Client: What chemical problem does this site on the bacterial ABM domain-containing protein pose?

Consultant: Its mostly helical surface mixes oily side chains with charged and polar ones, so a binder must cover the former without stranding the latter away from water. All structures and outcomes here are computed, not measured.

Client: The target sequence is: MSEYFAIVSFELNDKNLLNDWKVFSKEIDEDISQADGFISRDSGIDENGKVYCLVKWQSEAHQQNFRKQLEANENWPKTMERFGTIANMSTMTPNNLEVL

The starting nanobody is: QVQLVETGGGLVQPGGSLRLSCTASGFTFEDYAMNWVRQAPGKGLEWLSGITRVFGLSYYADSVKGRFTISRDNAKNTLYLQMNSLQPDDTAVYFCAKGARGGPNVPDIRNFDIWGQGTQVTVSS

This is the structural model for those sequences.
């Protein structure tokens, strides 16, 4: 059973929203730390201003279960709306990796 | 000002059910993780359940898993605890508590910053 990285990247709607992202990203850290199979999360930004979130899971199944749990939650549309006030959702790109 | 008020406690027979409510005021309810904690007579505080603020994830102590269900209604500033299959050792004062922030892994009740006054639940024949 391999550990698993769920990686997502996106551009901010505006460069001035970086601090808003930092605040929201810390709130996500606090929530996701309670999820079954969660190992770690980091968020970074590259020299071009693209934001990355890297989440490590005990397995792919844990990540998939977490995703299903989120999408089934009735508040999911509101959470995604809040994401969209900061992140350009059309640029959101997943890249999931099996840990070697 | 900042306040949490629990209601719904009472006397119930073993095997019965109760639904507790906690109404919040004086802060933006949806911005915080919320928790239920109880204190049985002569015992310390026992964390029971929490619900996170961003994703609404629910989590439970082993002692209540499968019997208790936490939920929140952010529009009504209200936290709920549905308690089923109650037994005499569930007799306690039940508190809702606001998390200052979510913690990794196991919640630490020492980090809860606002508490309600509590509501008494008594399970007795």
């Amino acid at each position: 059973m391999s550990e698993y990285f769920a990686i997502v990247s996106f551009e901010l709607n505006d460069k001035n929203l970086l601090n808003d992202w930092k605040v929201f990203s810390k709130e996500i850290d606090e929530d996701i730390s309670q999820a079954d199979g969660f190992i770690s999360r980091d968020s970074g930004i590259d020299e071009n201003g693209k934001v990355y979130c890297l989440v490590k899971w005990q397995s792919e199944a844990h990540q998939q279960n977490f995703r299903k749990q989120l999408e089934a939650n009735e508040n999911w549309p509101k959470t995604m709306e809040r994401f969209g006030t900061i992140a350009n959702m059309s640029t959101m790109t997943p890249n999931n990796l099996e840990v070697l | 000002q900042v306040q949490l008020v629990e209601t719904g406690g009472g006397l119930v027979q073993p095997g019965g059910s109760l639904r507790l409510s906690c109404t919040a005021s004086g802060f933006t309810f949806e911005d915080y993780a919320m928790n239920w904690v109880r204190q049985a007579p002569g015992k310390g505080l026992e964390w029971l359940s929490g619900i996170t603020r961003v994703f609404g994830l629910s989590y439970y102590a082993d002692s209540v898993k499968g019997r208790f269900t936490i939920s929140r209604d952010n529009a009504k500033n209200t936290l709920y605890l549905q308690m089923n299959s109650l037994q005499p050792d569930d007799t306690a004062v039940y508190f809702c508590a606001k998390g200052a922030r979510g913690g990794p892994n196991v919640p630490d009740i020492r980090n809860f910053d606002i508490w309600g006054q509590g509501t008494q639940v008594t399970v007795s024949s």

Where do they meet, numbering each chain sequentially?

Consultant: Mainly at the binder's CDR2 loop, where Val54, Phe55 and Leu57 cover a patch including target Phe24, Ile28, Phe66 and Leu70. Binder Thr52 hydrogen-bonds to target Asp31, binder Arg53 pairs with target Glu30, and the binder's own Glu30 pairs with target Lys78.

Client: What would you expect Asn105Leu, in CDR3, to do to binding?

Consultant: Probably nothing, by prediction, so the starting design remains the current lead. Both residues hydrogen-bond to target Gln34 through the backbone, which may explain the tolerance.

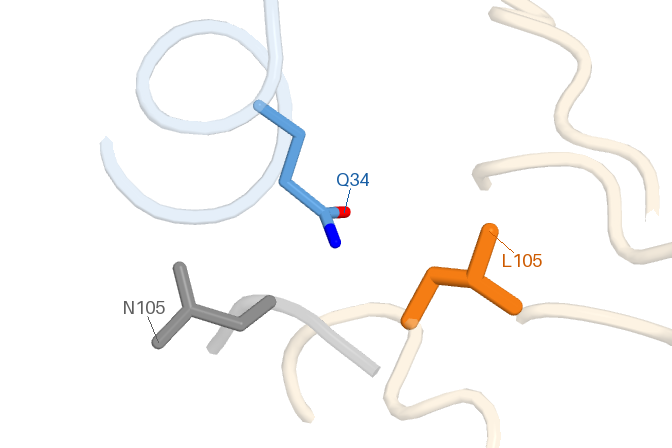
Asn105Leu near target Gln34, with the old binder laid onto the new pose (old side chain gray, new orange, target blue). Each close-up shows one of several predicted models, with close polar atoms joined by dashes; the description keeps to bonds found in a majority of the models.

Client: Judge the Leu57Arg/Asn105Phe variant: does binding drop?

Consultant: Yes, predicted binding drops sharply. Binder Leu57 rests against target Phe66, Gln69 and Leu70, whereas the variant has no reliable pose. A charge may suit that oily patch poorly, but neither substitution is isolated.

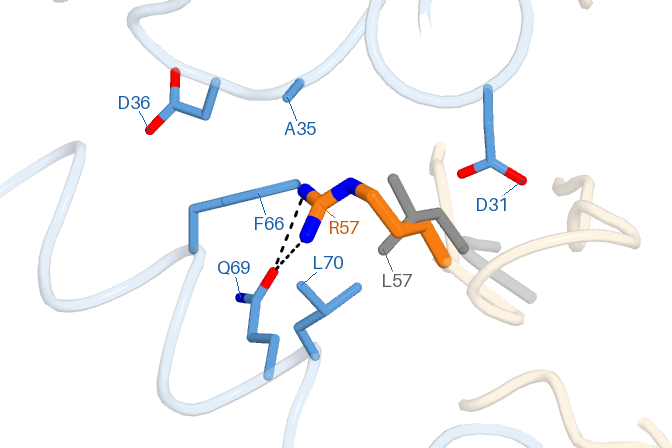
Leu57Arg with target Phe66, Gln69 and Leu70.

Client: Does the Pro107Phe variant lose affinity?

Consultant: No, it gains predicted affinity and becomes the current lead. In CDR3, proline only grazes target Gln34, while phenylalanine lies against it, plausibly burying more surface. Binder Val106 also gains contact with target Glu30.

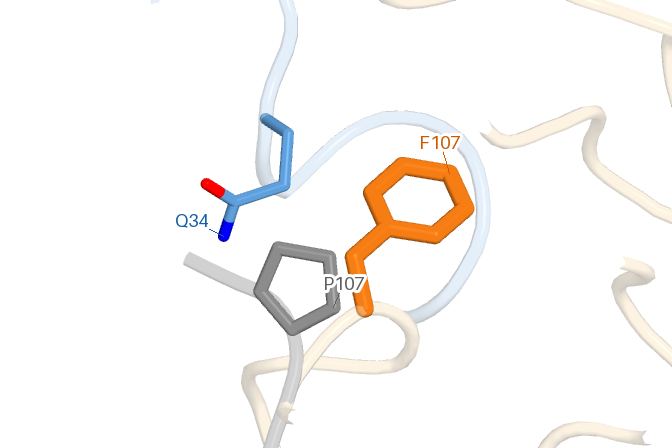
Pro107Phe beside target Gln34.

Client: What should Phe55Trp do to binding, if anything?

Consultant: It is expected to weaken it greatly. Binder Phe55 nestles among target Ile28, Asp31, Leu70, Trp76 and Thr79. Tryptophan yields no dependable pose, perhaps because its double ring is too bulky.

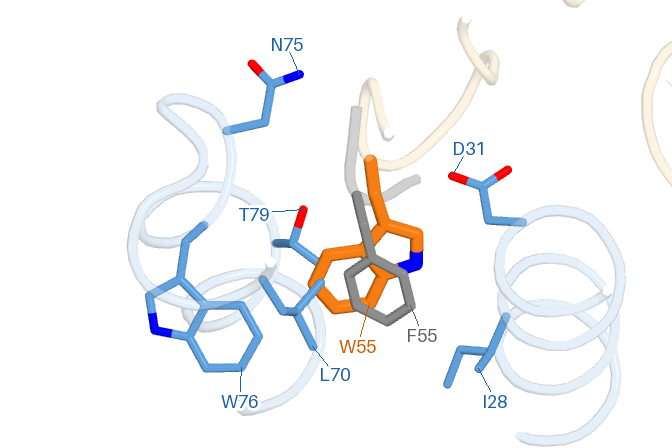
Phe55Trp with target Ile28, Leu70 and Trp76.

Client: Judge Gly102Thr, in CDR3: does binding drop?

Consultant: Yes, predicted binding drops. Glycine's backbone hydrogen bond to target Glu30 disappears, and threonine merely brushes target Glu27 and Glu30. Binder Arg53 also nears the similarly charged target Arg82. The loop may need glycine's flexibility, though the cause is uncertain.

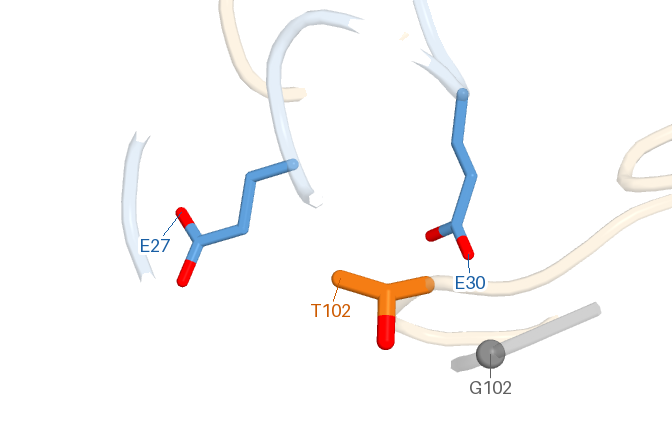
Gly102Thr near target Glu27 and Glu30, with the old binder laid onto the new pose.

Client: Does the Phe107Tyr variant lose affinity?

Consultant: No, predicted affinity is preserved, and phenylalanine stays. Either ring lies against target Gln34. Binder Gly102 loses its hydrogen bond here too, so that loss alone seems insufficient to explain the Gly102Thr result.

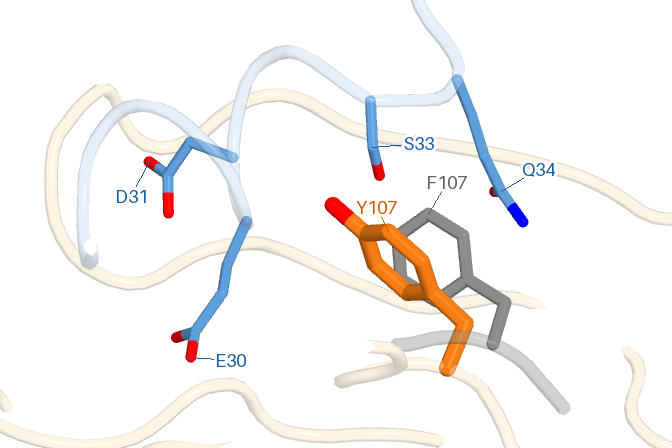
Phe107Tyr with target Glu30 and Gln34.

Client: What would you expect from Leu57His?

Consultant: Much weaker predicted binding. Leucine's fit against target Phe66, Gln69 and Leu70 gives way to an uncertain pose. Histidine, like arginine, is probably too polar or the wrong shape there.

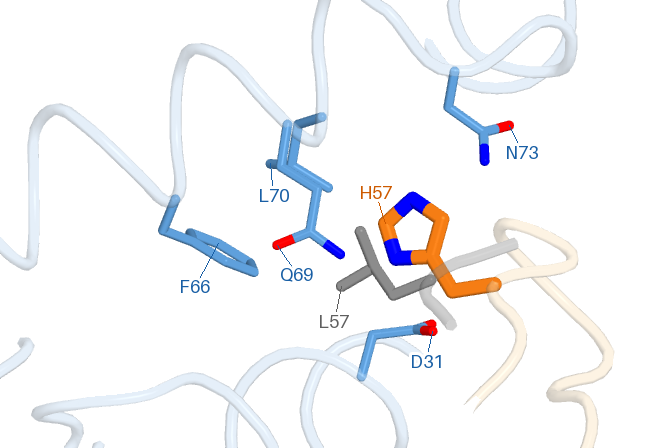
Leu57His with target Phe66, Gln69 and Leu70.

Client: Judge Thr52Asn/Gly103Leu: does binding drop?

Consultant: No, predicted binding climbs, and both substitutions enter the current lead. Binder Thr52 hydrogen-bonds to target Asp31, and asparagine bonds to that residue's backbone. Binder position 103 only skims target Glu30 either way. Elsewhere, binder Phe55 gains contact with target Phe66, and binder Arg101 a salt bridge to target Glu30. These may outweigh binder Arg53 approaching target Arg82, but neither substitution can be credited alone.

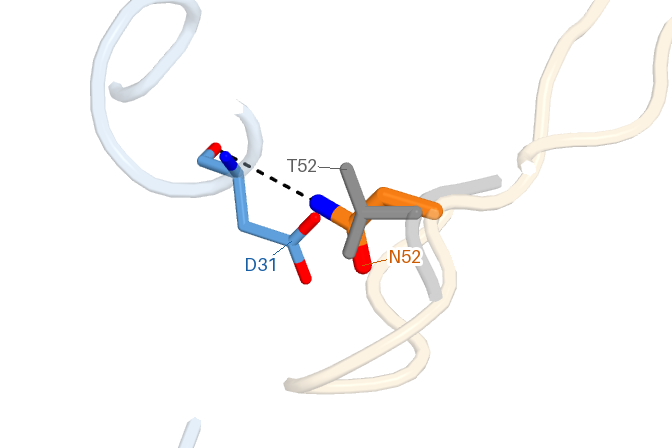
Thr52Asn beside target Asp31.

Client: Does the Arg101Tyr variant lose affinity?

Consultant: Yes, predicted affinity is lost. This CDR3 arginine forms salt bridges with target Glu27 and Glu30, while tyrosine touches and hydrogen-bonds to only the first. Binder Arg53 switches its salt bridge from the first to the second. A positive side chain seems better suited to this acidic stretch.

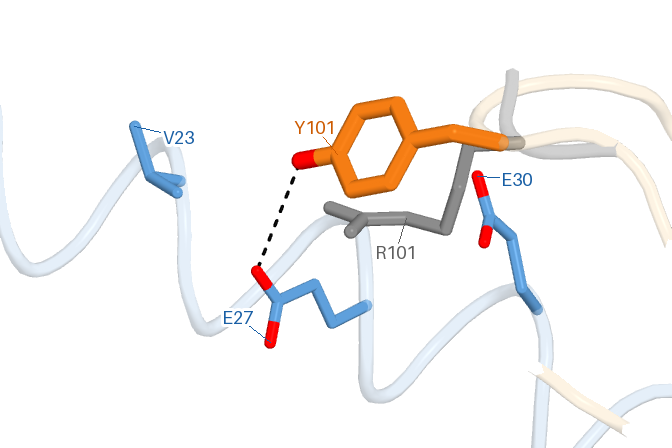
Arg101Tyr with target Glu27 and Glu30.

Client: What should Gly56Tyr, in CDR2, do to binding?

Consultant: Little is predicted to change, so glycine stays. The backbone hydrogen bond to target Asn73 persists. The ring meets target Asn75 and binder Phe55 reaches target Trp76, but binder Val54 loses its backbone bond to target Asn75, so the effects may cancel.

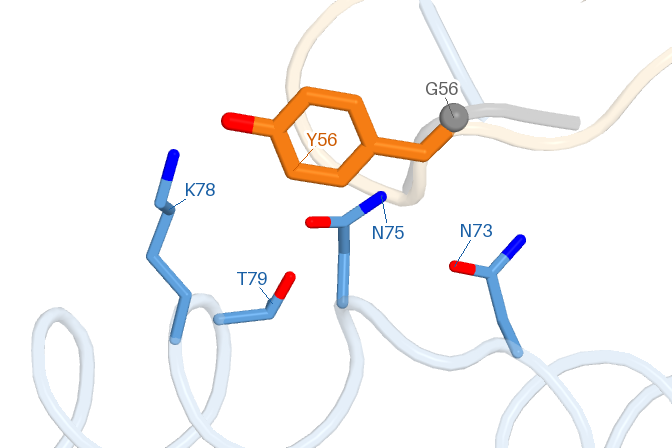
Gly56Tyr with target Asn73 and Asn75.

Client: Judge Phe29Val, in CDR1: does binding drop?

Consultant: No, predicted binding holds steady, and the current lead is unchanged. Neither residue makes lasting contact with the target. Binder Arg101 loses both salt bridges without evident cost, which cautions against explaining Arg101Tyr by those bridges alone.

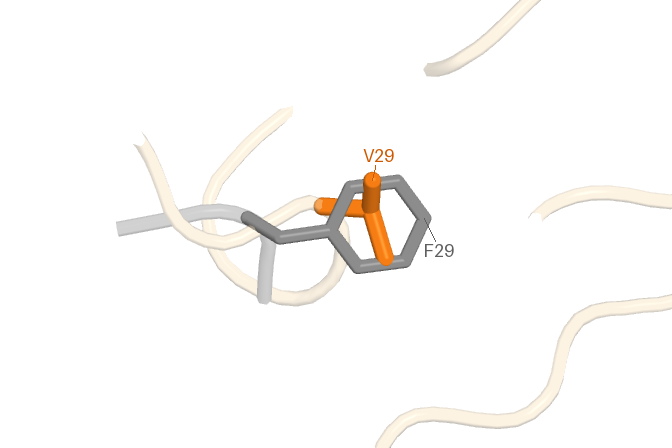
Phe29Val, with no target residue close enough to draw.

Client: Does the Phe55Arg/Gly102Pro variant lose affinity?

Consultant: Yes, a large loss is predicted. In the current lead, Phe55 sits among target Ile28, Phe66 and Leu70, and Gly102 bonds to target Glu30; the variant has no trustworthy pose. Burying a charge or stiffening the loop could each be responsible.

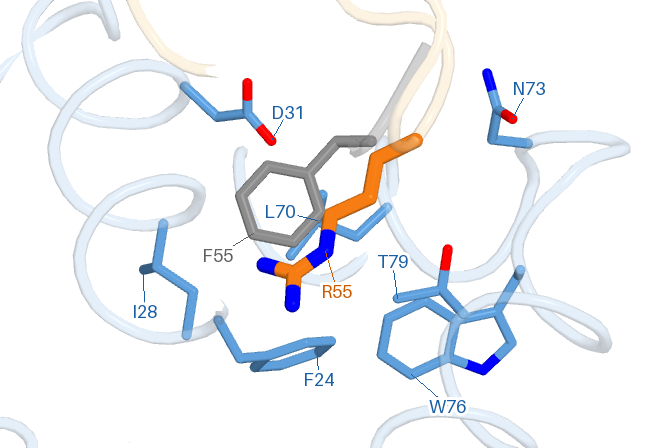
Phe55Arg with target Phe24, Ile28 and Leu70.

Client: What would you expect Val54Leu to do to binding?

Consultant: Strengthen it, by prediction, and it joins the current lead. Both residues touch target Phe24 and Glu27 and make the same backbone hydrogen bonds. Leucine trades packing against target Asp31 for Ile28 and Thr79, so its longer reach probably fills the hydrophobic patch better.

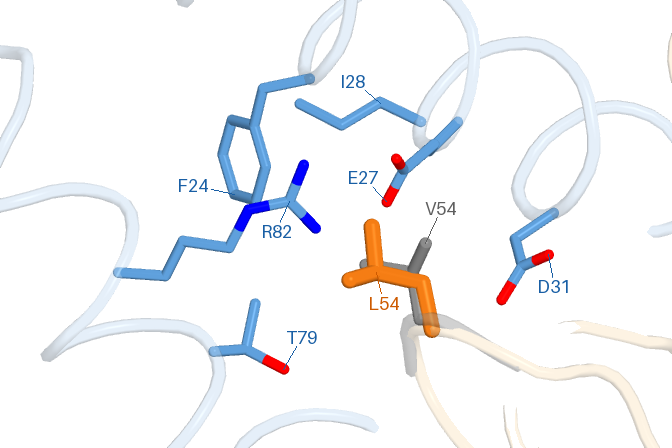
Val54Leu with target Phe24, Glu27, Ile28 and Thr79.

Client: Judge Phe55Met: does binding drop?

Consultant: Yes, predicted binding drops steeply. Methionine keeps phenylalanine's contacts with target Ile28, Asp31, Phe66 and Leu70 but loses Thr79. That hardly explains so large a fall; the flat, rigid ring may itself matter.

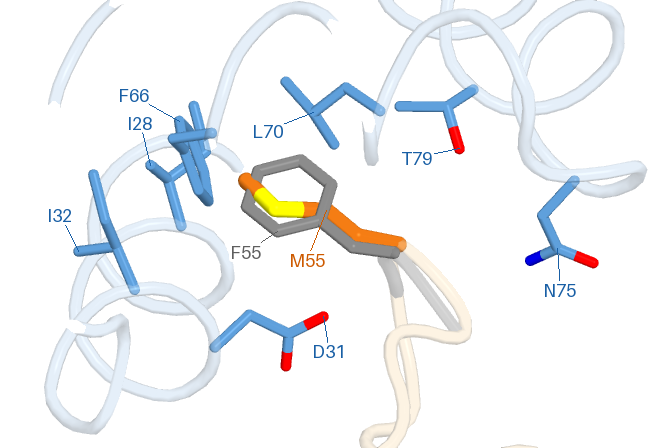
Phe55Met with target Ile28, Phe66, Leu70 and Thr79.

Client: Does the Phe55Ile variant lose affinity?

Consultant: Yes, much of its predicted affinity is lost. Where phenylalanine spans target Ile28, Phe66 and Leu70, the shorter, branched isoleucine gives no settled pose. Being hydrophobic is apparently not enough.

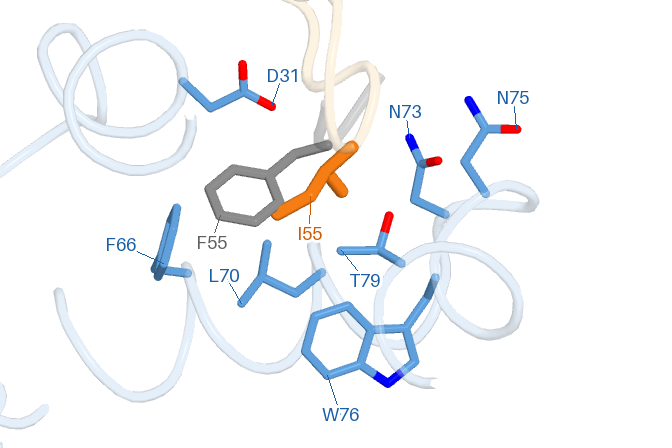
Phe55Ile with target Phe66, Leu70 and Thr79.

Client: What should Val106Ser, in CDR3, do to binding?

Consultant: Essentially nothing in the predictions, so valine stays. It only grazes target Glu30, and serine is similarly marginal against target Glu30 and Gln34, suggesting a peripheral position.

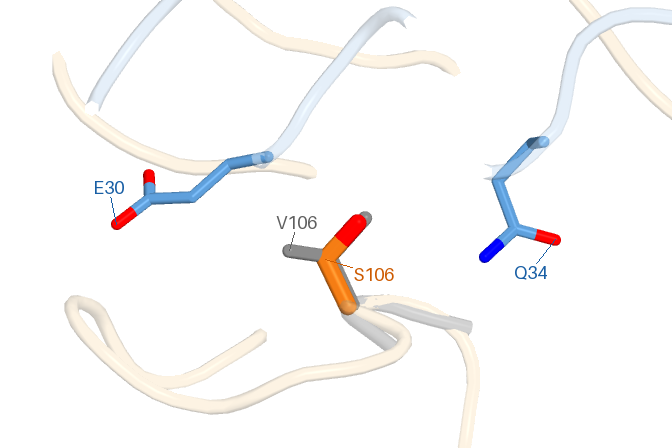
Val106Ser near target Glu30 and Gln34.

Client: Judge Phe55Arg alone: does binding drop?

Consultant: Yes, predicted binding drops sharply. The ring's fit against target Ile28, Phe66 and Leu70 is replaced by no credible pose. Arginine is thus damaging even without Gly102Pro, probably because it mismatches the pocket in both shape and polarity.

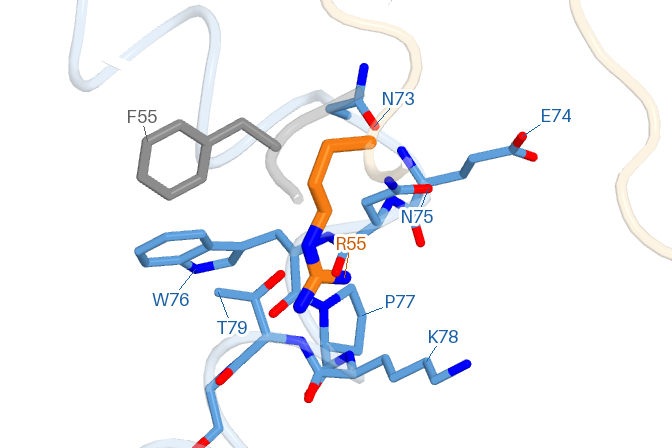
Phe55Arg, laid onto the earlier design's pose, near target Asn73, Trp76 and Thr79.

Client: Which design comes out best overall?

Consultant: The one carrying Thr52Asn/Val54Leu/Gly103Leu/Pro107Phe. It is predicted to bind far better than the start, with a confidently modelled interface. Its sequence is: QVQLVETGGGLVQPGGSLRLSCTASGFTFEDYAMNWVRQAPGKGLEWLSGINRLFGLSYYADSVKGRFTISRDNAKNTLYLQMNSLQPDDTAVYFCAKGARGLPNVFDIRNFDIWGQGTQVTVSS

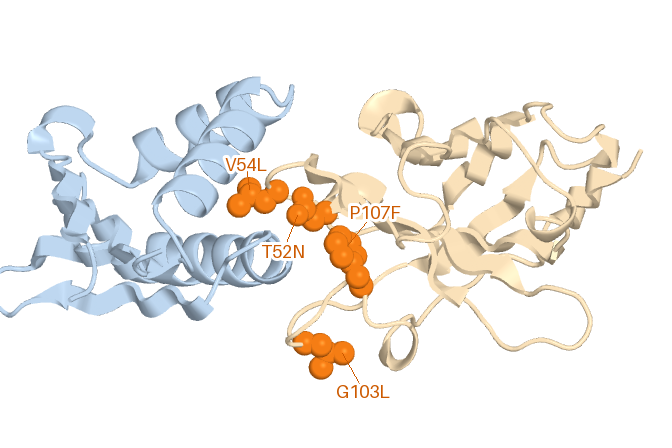
The final complex, with the target pale blue, the binder pale orange and side chains that differ from the start as orange spheres.

Client: What does this target want from a binder?

Consultant: The predictions favor a closely fitted hydrophobic CDR2: Leu54 against target Phe24 and Ile28, Phe55 among target Ile28, Phe66 and Leu70, and Leu57 against target Phe66 and Leu70. Around that core, they favor an aromatic ring at binder position 107 against target Gln34, binder Arg101 and Gly102 facing the acidic stretch, and binder Asn52 and Leu103, supported only as a pair. Binder positions 29, 56, 105 and 106 tolerate the substitutions tried, without predicted gain.

They disfavor tyrosine at binder position 101 and threonine at 102. Above all, they argue against a polar residue in place of binder Leu57, and against exchanging binder Phe55 for a larger ring, a non-aromatic side chain or a charge.